Student: The target is a DUF4440 domain-containing protein: MTALSKADVIRNLFAAYLAEDRDAVEGIFAEDFRFTSPFDDRLDKATYFERCWRGSDWIAQHKLERIVIDGDTAIVTYRCVATDGKSFRNTEIMAFDGERIAAIEVYFGAAYRDGEFVPLPAG

The starting antibody Fv is: VH: QVQLVQSGAEVKKPGASVKVSCKAFGYTNKKYLIHWVRQAPGQGLEWVGWIIWNSGVTNYAQKFQGRVTMTRDTSISTAYMELSRLRSDDTAVYYCARLSPVQAPLDIWGQGTMVTVSS VL: DIQMTQSPSSVSASVGDRVTIACRASESVGEVLNWYQQRPGKAPQLLIYAIDALHSGVPSRFSGSGSGTDFTLTINSLQPEDFATYYCQQDFSDPLTFGGGTKLEIK

Modelled complex:
């Protein structure tokens, strides 16, 4: 059995998000995991799952567009298709501690439907 | 293990409609897209469209706009693709495909449904 | 639309050969580049995703490479079960598009 690469860990994370598999997602995060986004400043793991996890239930698909690995840092750009049909791109910067993700910092892109700008939902 | 099983072959005349079903077996997450892809005899793969399972929102290839309708019945885990105003160049095998919860992209395909359009 | 062009359209090879199949996108597709294998009379099967990631159960003689617009599928030490048609596919931008296919035939 081959050890997972950082890229494989990232692919598994996004698959687990899409499947709404909270236990799988939590298992990928380090114990001292921190989450940052435009709305959230260094949330700990417990607070992340309390506040942010329910936001993932509106996403129907992730399409990973680029994964750049630089040592213990990864940069991931992906396109989301929301359950209501909106499409948008995000970039996430991830810090690894071994095979676990110790931090995620999210940058949101604008949302579009049929090529027209729409407001991005909160969270 | 998730499996997609499609309805049987259809023979249709030009101008008719066909409705192909795609039933999922095994537990699957309610948030996924079902893609439809067709293949004319001896030809390559052509994307027809997708439907978001839980919302029913669709996206069709421009070539099929106005002739294709994709639906699903969540109570029996079945997706449908209906193609109207059939013509002979719609003769193809029609496939449904979906994402695995663990892996993307299209890693589970139905066995295909042959639709023959002839006079 | 992003057009996917495969070359060659067919190739004849012998068991044990090394085969390469090229795929070119009309514009950058990032890493959203997948390969499918289709045996005669069967549905396509996912072979490689994200340029170079092998799908579960795919033998290590298959590999993918490339970036941007130019991608390659390589089969090392061709086996009898590898005689099939191979398709590249992008989903970086709507609509989802496939290459025209490369038929790998026994010599």
């Amino acid at each position: 059995m081959t050890a997972l690469s950082k890229a494989d860990v990232i692919r598994n994370l996004f698959a687990a998000y899409l499947a709404e598999d909270r236990d799988a997602v939590e298992g990928i995060f380090a114990e001292d995991f921190r989450f940052t986004s435009p709305f959230d400043d260094r949330l700990d793991k417990a607070t992340y799952f309390e506040r942010c996890w329910r936001g993932s239930d509106w996403i129907a698909q992730h399409k990973l567009e680029r994964i750049v690995i630089d040592g213990d840092t990864a940069i991931v750009t992906y396109r989301c298709v929301a359950t209501d049909g909106k499409s948008f791109r995000n970039t996430e910067i991830m810090a690894f501690d071994g095979e676990r993700i110790a931090a995620i910092e999210v940058y949101f892109g604008a949302a579009y439907r049929d090529g027209e700008f729409v407001p991005l939902p909160a969270g | 293990q998730v499996q997609l099983v499609q309805s049987g072959a259809e023979v249709k005349k030009p101008g008719a409609s066909v409705k192909v079903s795609c039933k999922a077996f095994g537990y699957t997450n309610k948030k996924y897209l079902i893609h439809w892809v067709r293949q004319a005899p001896g030809q390559g793969l052509e994307w027809v469209g997708w439907i978001i399972w839980n919302s029913g929102v669709t996206n069709y290839a421009q070539k099929f706009q106005g002739r294709v309708t994709m639906t699903r019945d969540t109570s029996i885990s079945t997706a449908y693709m209906e193609l109207s105003r059939l013509r002979s160049d719609d003769t193809a095998v029609y496939y449904c495909a979906r994402l695995s919860p663990v892996q993307a992209p299209l890693d589970i395909w139905g066995q295909g449904t042959m639709v023959t359009v002839s006079s | 639309d992003i057009q996917m062009t495969q070359s060659p359209s067919s190739v004849s090879a012998s068991v044990g050969d090394r085969v390469t199949i090229a795929c070119r996108a009309s514009e950058s597709v990032g890493e959203v580049l997948n390969w499918y294998q289709q045996r005669p009379g069967k549905a396509p099967q996912l072979l490689i995703y994200a340029i170079d990631a092998l799908h579960s159960g795919v033998p290590s003689r298959f590999s993918g490479s490339g970036s941007g617009t130019d991608f390659t599928l390589t089969i090392n030490s061709l086996q009898p079960e590898d005689f099939a048609t191979y398709y590249c596919q992008q989903d970086f931008s709507d609509p989802l598009t496939f290459g025209g296919g490369t038929k790998l035939e026994i010599k």

Tutor: The structures and effects described here are a structural model's predictions, plausible but unverified by measurement.

Student: Numbering sequentially along each chain, heavy (HC) and light (LC), does N to S at HC position 29 undermine what the starting design does well?

Tutor: HC N29 only grazes target L18. No, the variant is predicted to keep pace. Serine makes no steady contact, so probably little is at stake. The start remains the working design.

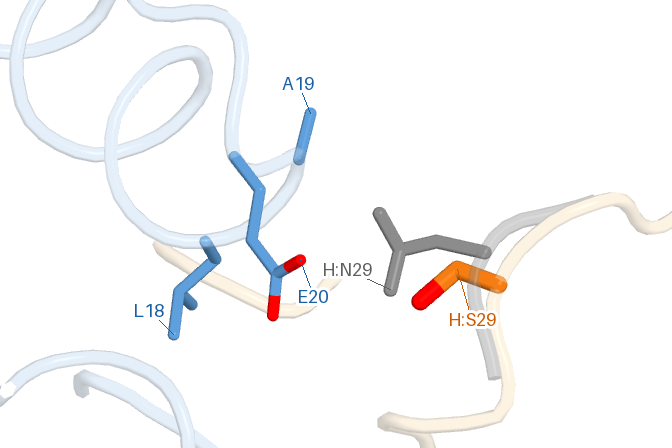
N to S at HC position 29, with the old side chain gray, the new one orange, and target L18, A19 and E20 blue. In every panel, a dashed line is a polar contact in that particular model; the text goes by what most predictions agree on, which may be fewer bonds.

Student: Would S to Y at HC position 55, L to Y at HC position 99 and D to N at LC position 91 hurt the binder's grip?

Tutor: HC S55 hydrogen-bonds to target T83's backbone, HC L99 rests on target Q61, and LC D91 has a salt bridge to target K63 and a backbone hydrogen bond to target R79. Yes, predicted binding weakens. No reliable placement emerges; lost charge or added bulk could be responsible.

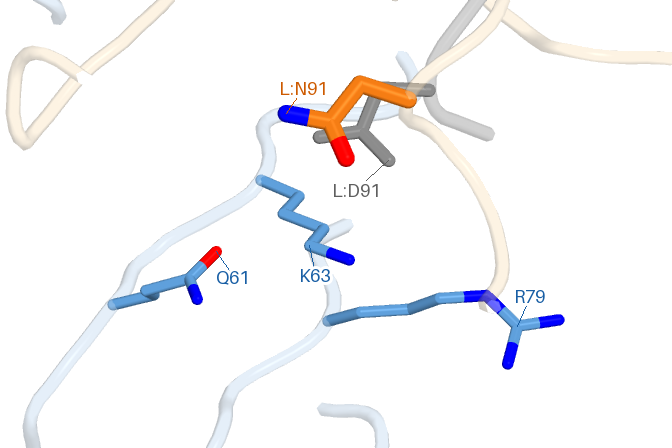
D to N at LC position 91, with target Q61, K63 and R79.

Student: How do you rate I to L at HC position 52 with Y to E at LC position 49?

Tutor: HC I52 lies against target A60 and T83, while LC Y49, in the framework, brushes target R11. Harmful, the predictions say. The new contacts are uncertain, and neither substitution can be blamed alone.

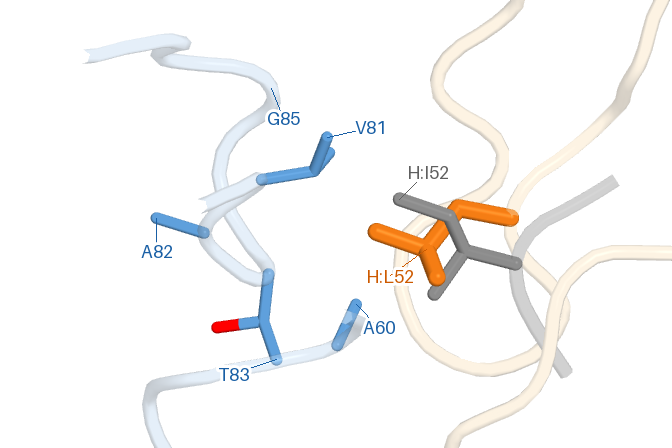
I to L at HC position 52, with target A60, V81 and T83.

Student: Does K to Y at HC position 31 undermine the working design?

Tutor: HC K31 touches target D57, forms a salt bridge with target E20 and hydrogen-bonds to target S56's backbone. Yes, it is predicted to. Tyrosine's placement is unclear, but removing a positive charge beside two acidic residues is a plausible cost.

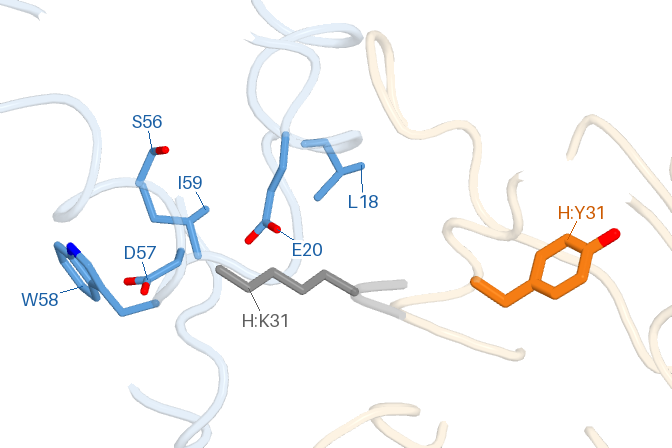
K to Y at HC position 31, overlaid on the earlier pose, with target E20, S56 and D57.

Student: Would S to Y at LC position 93 hurt the grip?

Tutor: LC S93 scarcely reaches target R79. No, binding is expected to hold steady, though the variant's pose is uncertain. The serine probably contributes little, and the working design stays unchanged.

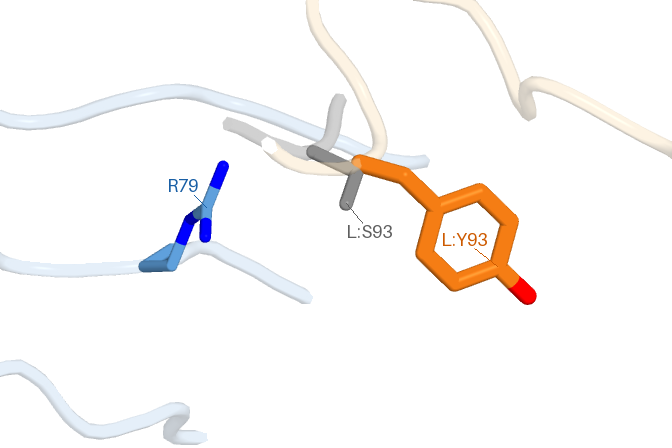
S to Y at LC position 93, with target R79.

Student: Rate L to F at HC position 33 with D to Y at LC positions 91 and 94.

Tutor: HC L33 sits against target A60 and Q61, and both aspartates form salt bridges with target K63. Most likely harmful to predicted binding. The geometry is unresolved, but tyrosines cannot replace those negative charges, which may explain the loss.

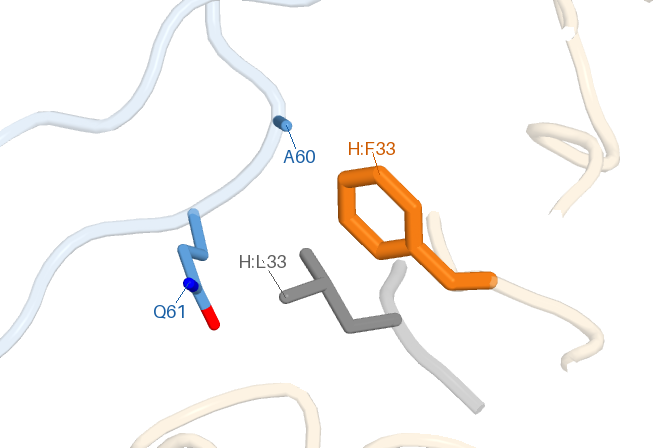
L to F at HC position 33, with target A60 and Q61.

Student: Does K to N at HC position 31 undermine the working design?

Tutor: That lysine reaches target E20, S56 and D57. Yes, the prediction is worse, with no dependable pose. Both a small polar residue and an aromatic one fall short here, suggesting that lysine's charge and reach matter.

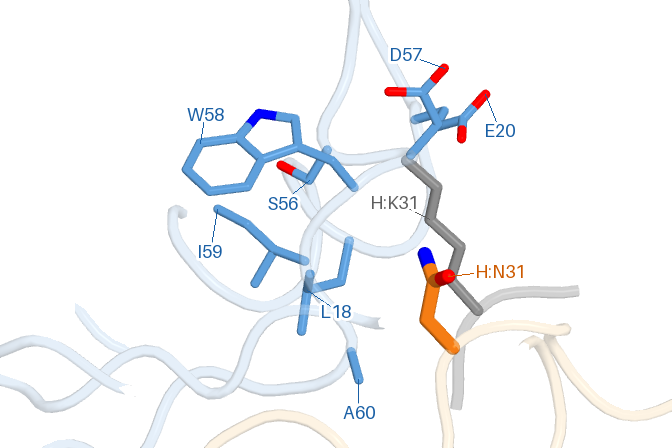
K to N at HC position 31, with target E20, S56 and D57.

Student: Would Y to R at HC position 32 loosen the grip?

Tutor: HC Y32 lightly touches target A60. No, predicted binding holds steady. Arginine lies against target L18 and hydrogen-bonds to its backbone, but HC K31 loses its packing against target E20. These may cancel out, and the substitution is not kept.

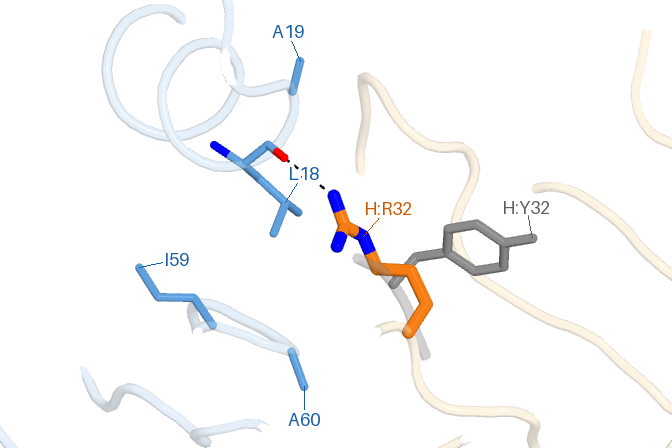
Y to R at HC position 32, with target L18 and A60.

Student: Rate E to D at LC position 31.

Tutor: LC E31 shares a backbone-to-backbone hydrogen bond with target E65 and leans on target R66. Beneficial, by prediction, so it joins the working design. Aspartate keeps those contacts, packs against target E65 and adds a hydrogen bond to target I67's backbone. The charge is unchanged, so the shorter side chain probably fits this strand better.

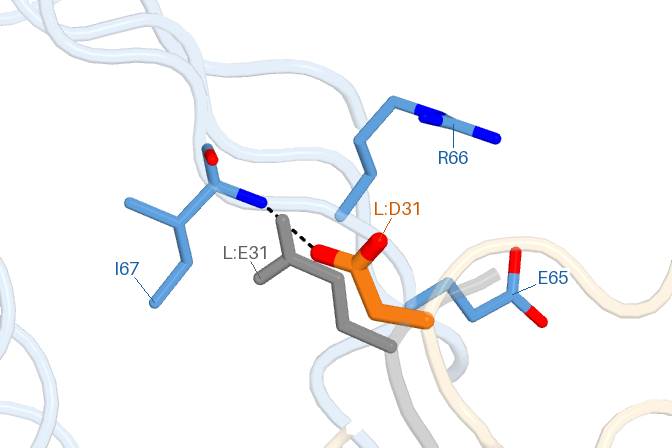
E to D at LC position 31, with target E65, R66 and I67.

Student: Does S to D at HC position 100 undermine that progress?

Tutor: HC S100 has no steady target contact. No, the variant is predicted to build on it, and is kept. Aspartate has no steady contact either, so the contacts don't explain the gain.

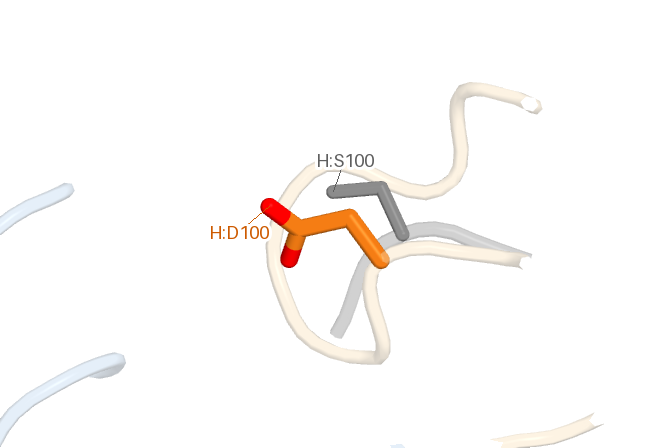
S to D at HC position 100, with no target residue close enough to draw.

Student: Would K to Q at HC position 31, D to F at LC position 31 and Y to W at LC position 49 hurt the grip?

Tutor: HC K31 now forms salt bridges with target E20 and D57, LC D31 holds target E65 through I67, and LC Y49 skims target R11. Yes, predicted binding weakens greatly. No trustworthy pose results, but disturbing two polar anchors together is a plausible cause.

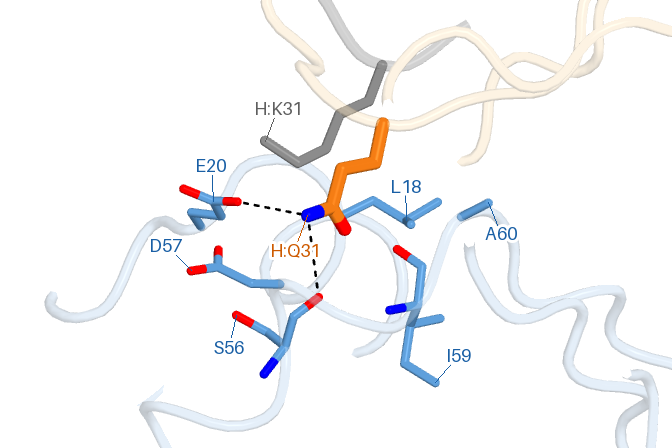
K to Q at HC position 31, with target E20, S56 and D57.

Student: Rate L to F at HC position 33 with N to V at HC position 54.

Tutor: HC L33 contacts target A60 and Q61, while HC N54 just brushes target D57 and T83. Most likely beneficial to predicted binding, and both carry forward. Phenylalanine keeps leucine's partners, and valine settles against target T83. HC K31 trades its salt bridges for packing against target L18 and hydrogen bonds to the backbone of target S56 and I59, while HC L99 eases off target Q61. Better nonpolar packing may explain the gain, though neither substitution is isolated.

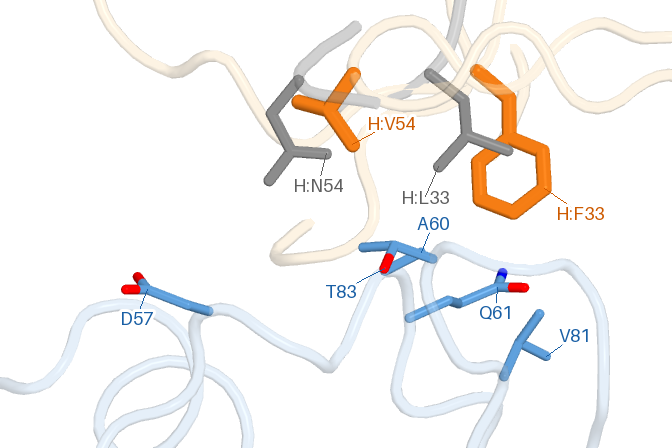
L to F at HC position 33 and N to V at HC position 54, with target A60, Q61 and T83.

Student: Does combining L to N at HC position 99, D to S at LC position 52 and D to G at LC position 91 undermine the working design?

Tutor: HC L99 grazes target Q61, LC D52 has no steady contact, and LC D91 pairs with target K63. Yes, it is predicted to. The asparagine and serine engage as little as their predecessors, while glycine keeps a backbone hydrogen bond to target K63 but loses the salt bridge. That is a plausible cause, although contacts also shift elsewhere, with HC P101 losing target Q61.

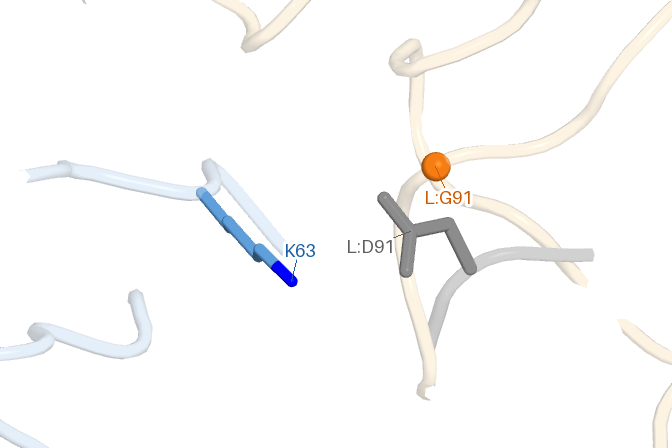
D to G at LC position 91, with target K63.

Student: Would G to N at LC position 30 hurt the grip?

Tutor: LC G30 makes only glancing contact with target E65 and R66. Yes, predicted binding weakens sharply. Asparagine packs against target R66 and hydrogen-bonds to it, and HC K31 regains its salt bridge to target E20 while leaving target L18. These contacts don't explain the drop; perhaps the loop needs glycine's backbone freedom.

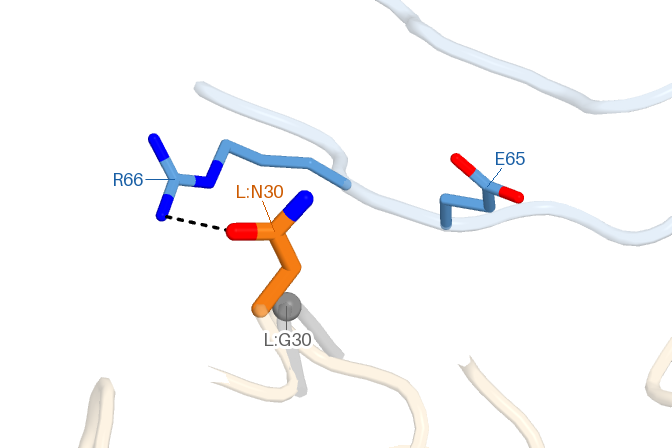
G to N at LC position 30, with target E65 and R66.

Student: Rate S to R at HC position 55, L to Y at HC position 99 and P to I at HC position 101.

Tutor: HC S55 hydrogen-bonds to target T83's backbone, HC L99 brushes target Q61, and HC P101 rests against target L18 and Q61. Very harmful, the predictions say. The pose is unresolved; larger side chains may crowd the interface, and losing proline may loosen its loop.

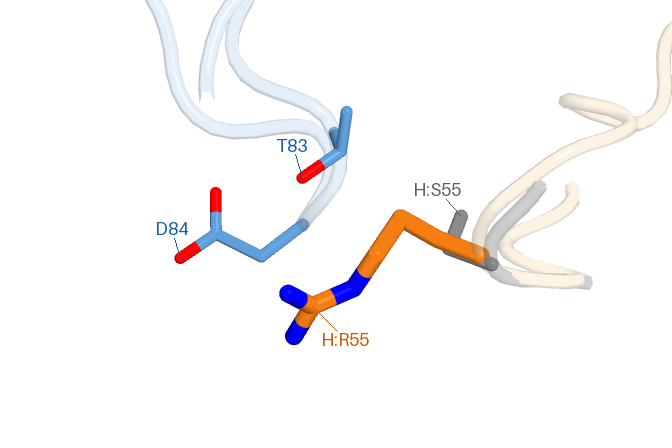
S to R at HC position 55, overlaid on the earlier pose, with target T83 and D84.

Student: Does combining N to F at HC position 29, P to S at HC position 105 and D to P at HC position 107 undermine the working design?

Tutor: None of the old residues steadily touches the target. No, the variant is predicted to build on it, and all three are kept. The replacements make no steady contact either, but HC L99 gains packing against target Q61 and HC V102 against target R11, while HC K31 loses contacts with target L18 and I59. The third HC loop may be settling differently, though no single substitution can be credited.

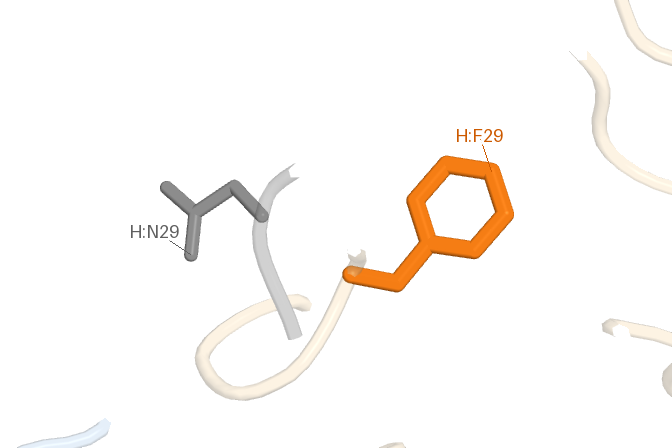
N to F at HC position 29, with no target residue close enough to draw.

Student: Would W to A at HC position 53 hurt the grip?

Tutor: HC W53 has no lasting target contact. No, binding is expected to hold steady. Alanine has none either, and although HC K31 loses a hydrogen bond to target S56, the ring seems to contribute little. The working design keeps tryptophan.

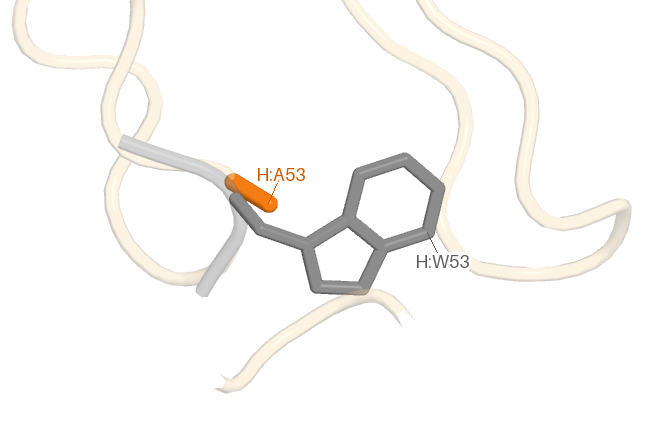
W to A at HC position 53, with no target residue close enough to draw.

Student: Which design is best overall?

Tutor: The one carrying LC D31 with HC F29, F33, V54, D100, S105 and P107. It is predicted to be far better than the start, with moderate confidence in its interface. Its sequence is: VH: QVQLVQSGAEVKKPGASVKVSCKAFGYTFKKYFIHWVRQAPGQGLEWVGWIIWVSGVTNYAQKFQGRVTMTRDTSISTAYMELSRLRSDDTAVYYCARLDPVQASLPIWGQGTMVTVSS VL: DIQMTQSPSSVSASVGDRVTIACRASESVGDVLNWYQQRPGKAPQLLIYAIDALHSGVPSRFSGSGSGTDFTLTINSLQPEDFATYYCQQDFSDPLTFGGGTKLEIK

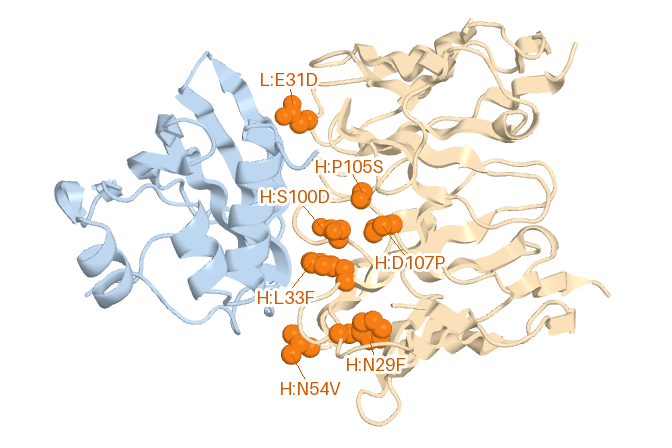
The final complex, with the target pale blue, the binder pale orange and side chains that differ from the start as orange spheres.

Student: What does this target want from a binder?

Tutor: The predictions favor polar anchors around a snug, largely nonpolar patch. They favor lysine at HC position 31 near target E20 and S56, a short acidic side chain at LC position 31 along target E65 through I67, and probably a negative charge at LC position 91 facing target K63, though that position only changes alongside others.

In the final model, HC F33, I52 and V54 cover target A60, Q61, V81 and T83, with the small HC S55 bonding to target T83's backbone. HC P101 meets target L18, Q61 and H62, and HC V102 lies against target R11, F14, A15 and L64.

The predictions argue against neutralizing the charged anchors, replacing LC G30 with asparagine, or adding bulk at HC positions 55 and 99 together. They also favor attention to loop residues that don't touch the target, such as HC D100, since a design can improve without a new contact and worsen despite gaining one.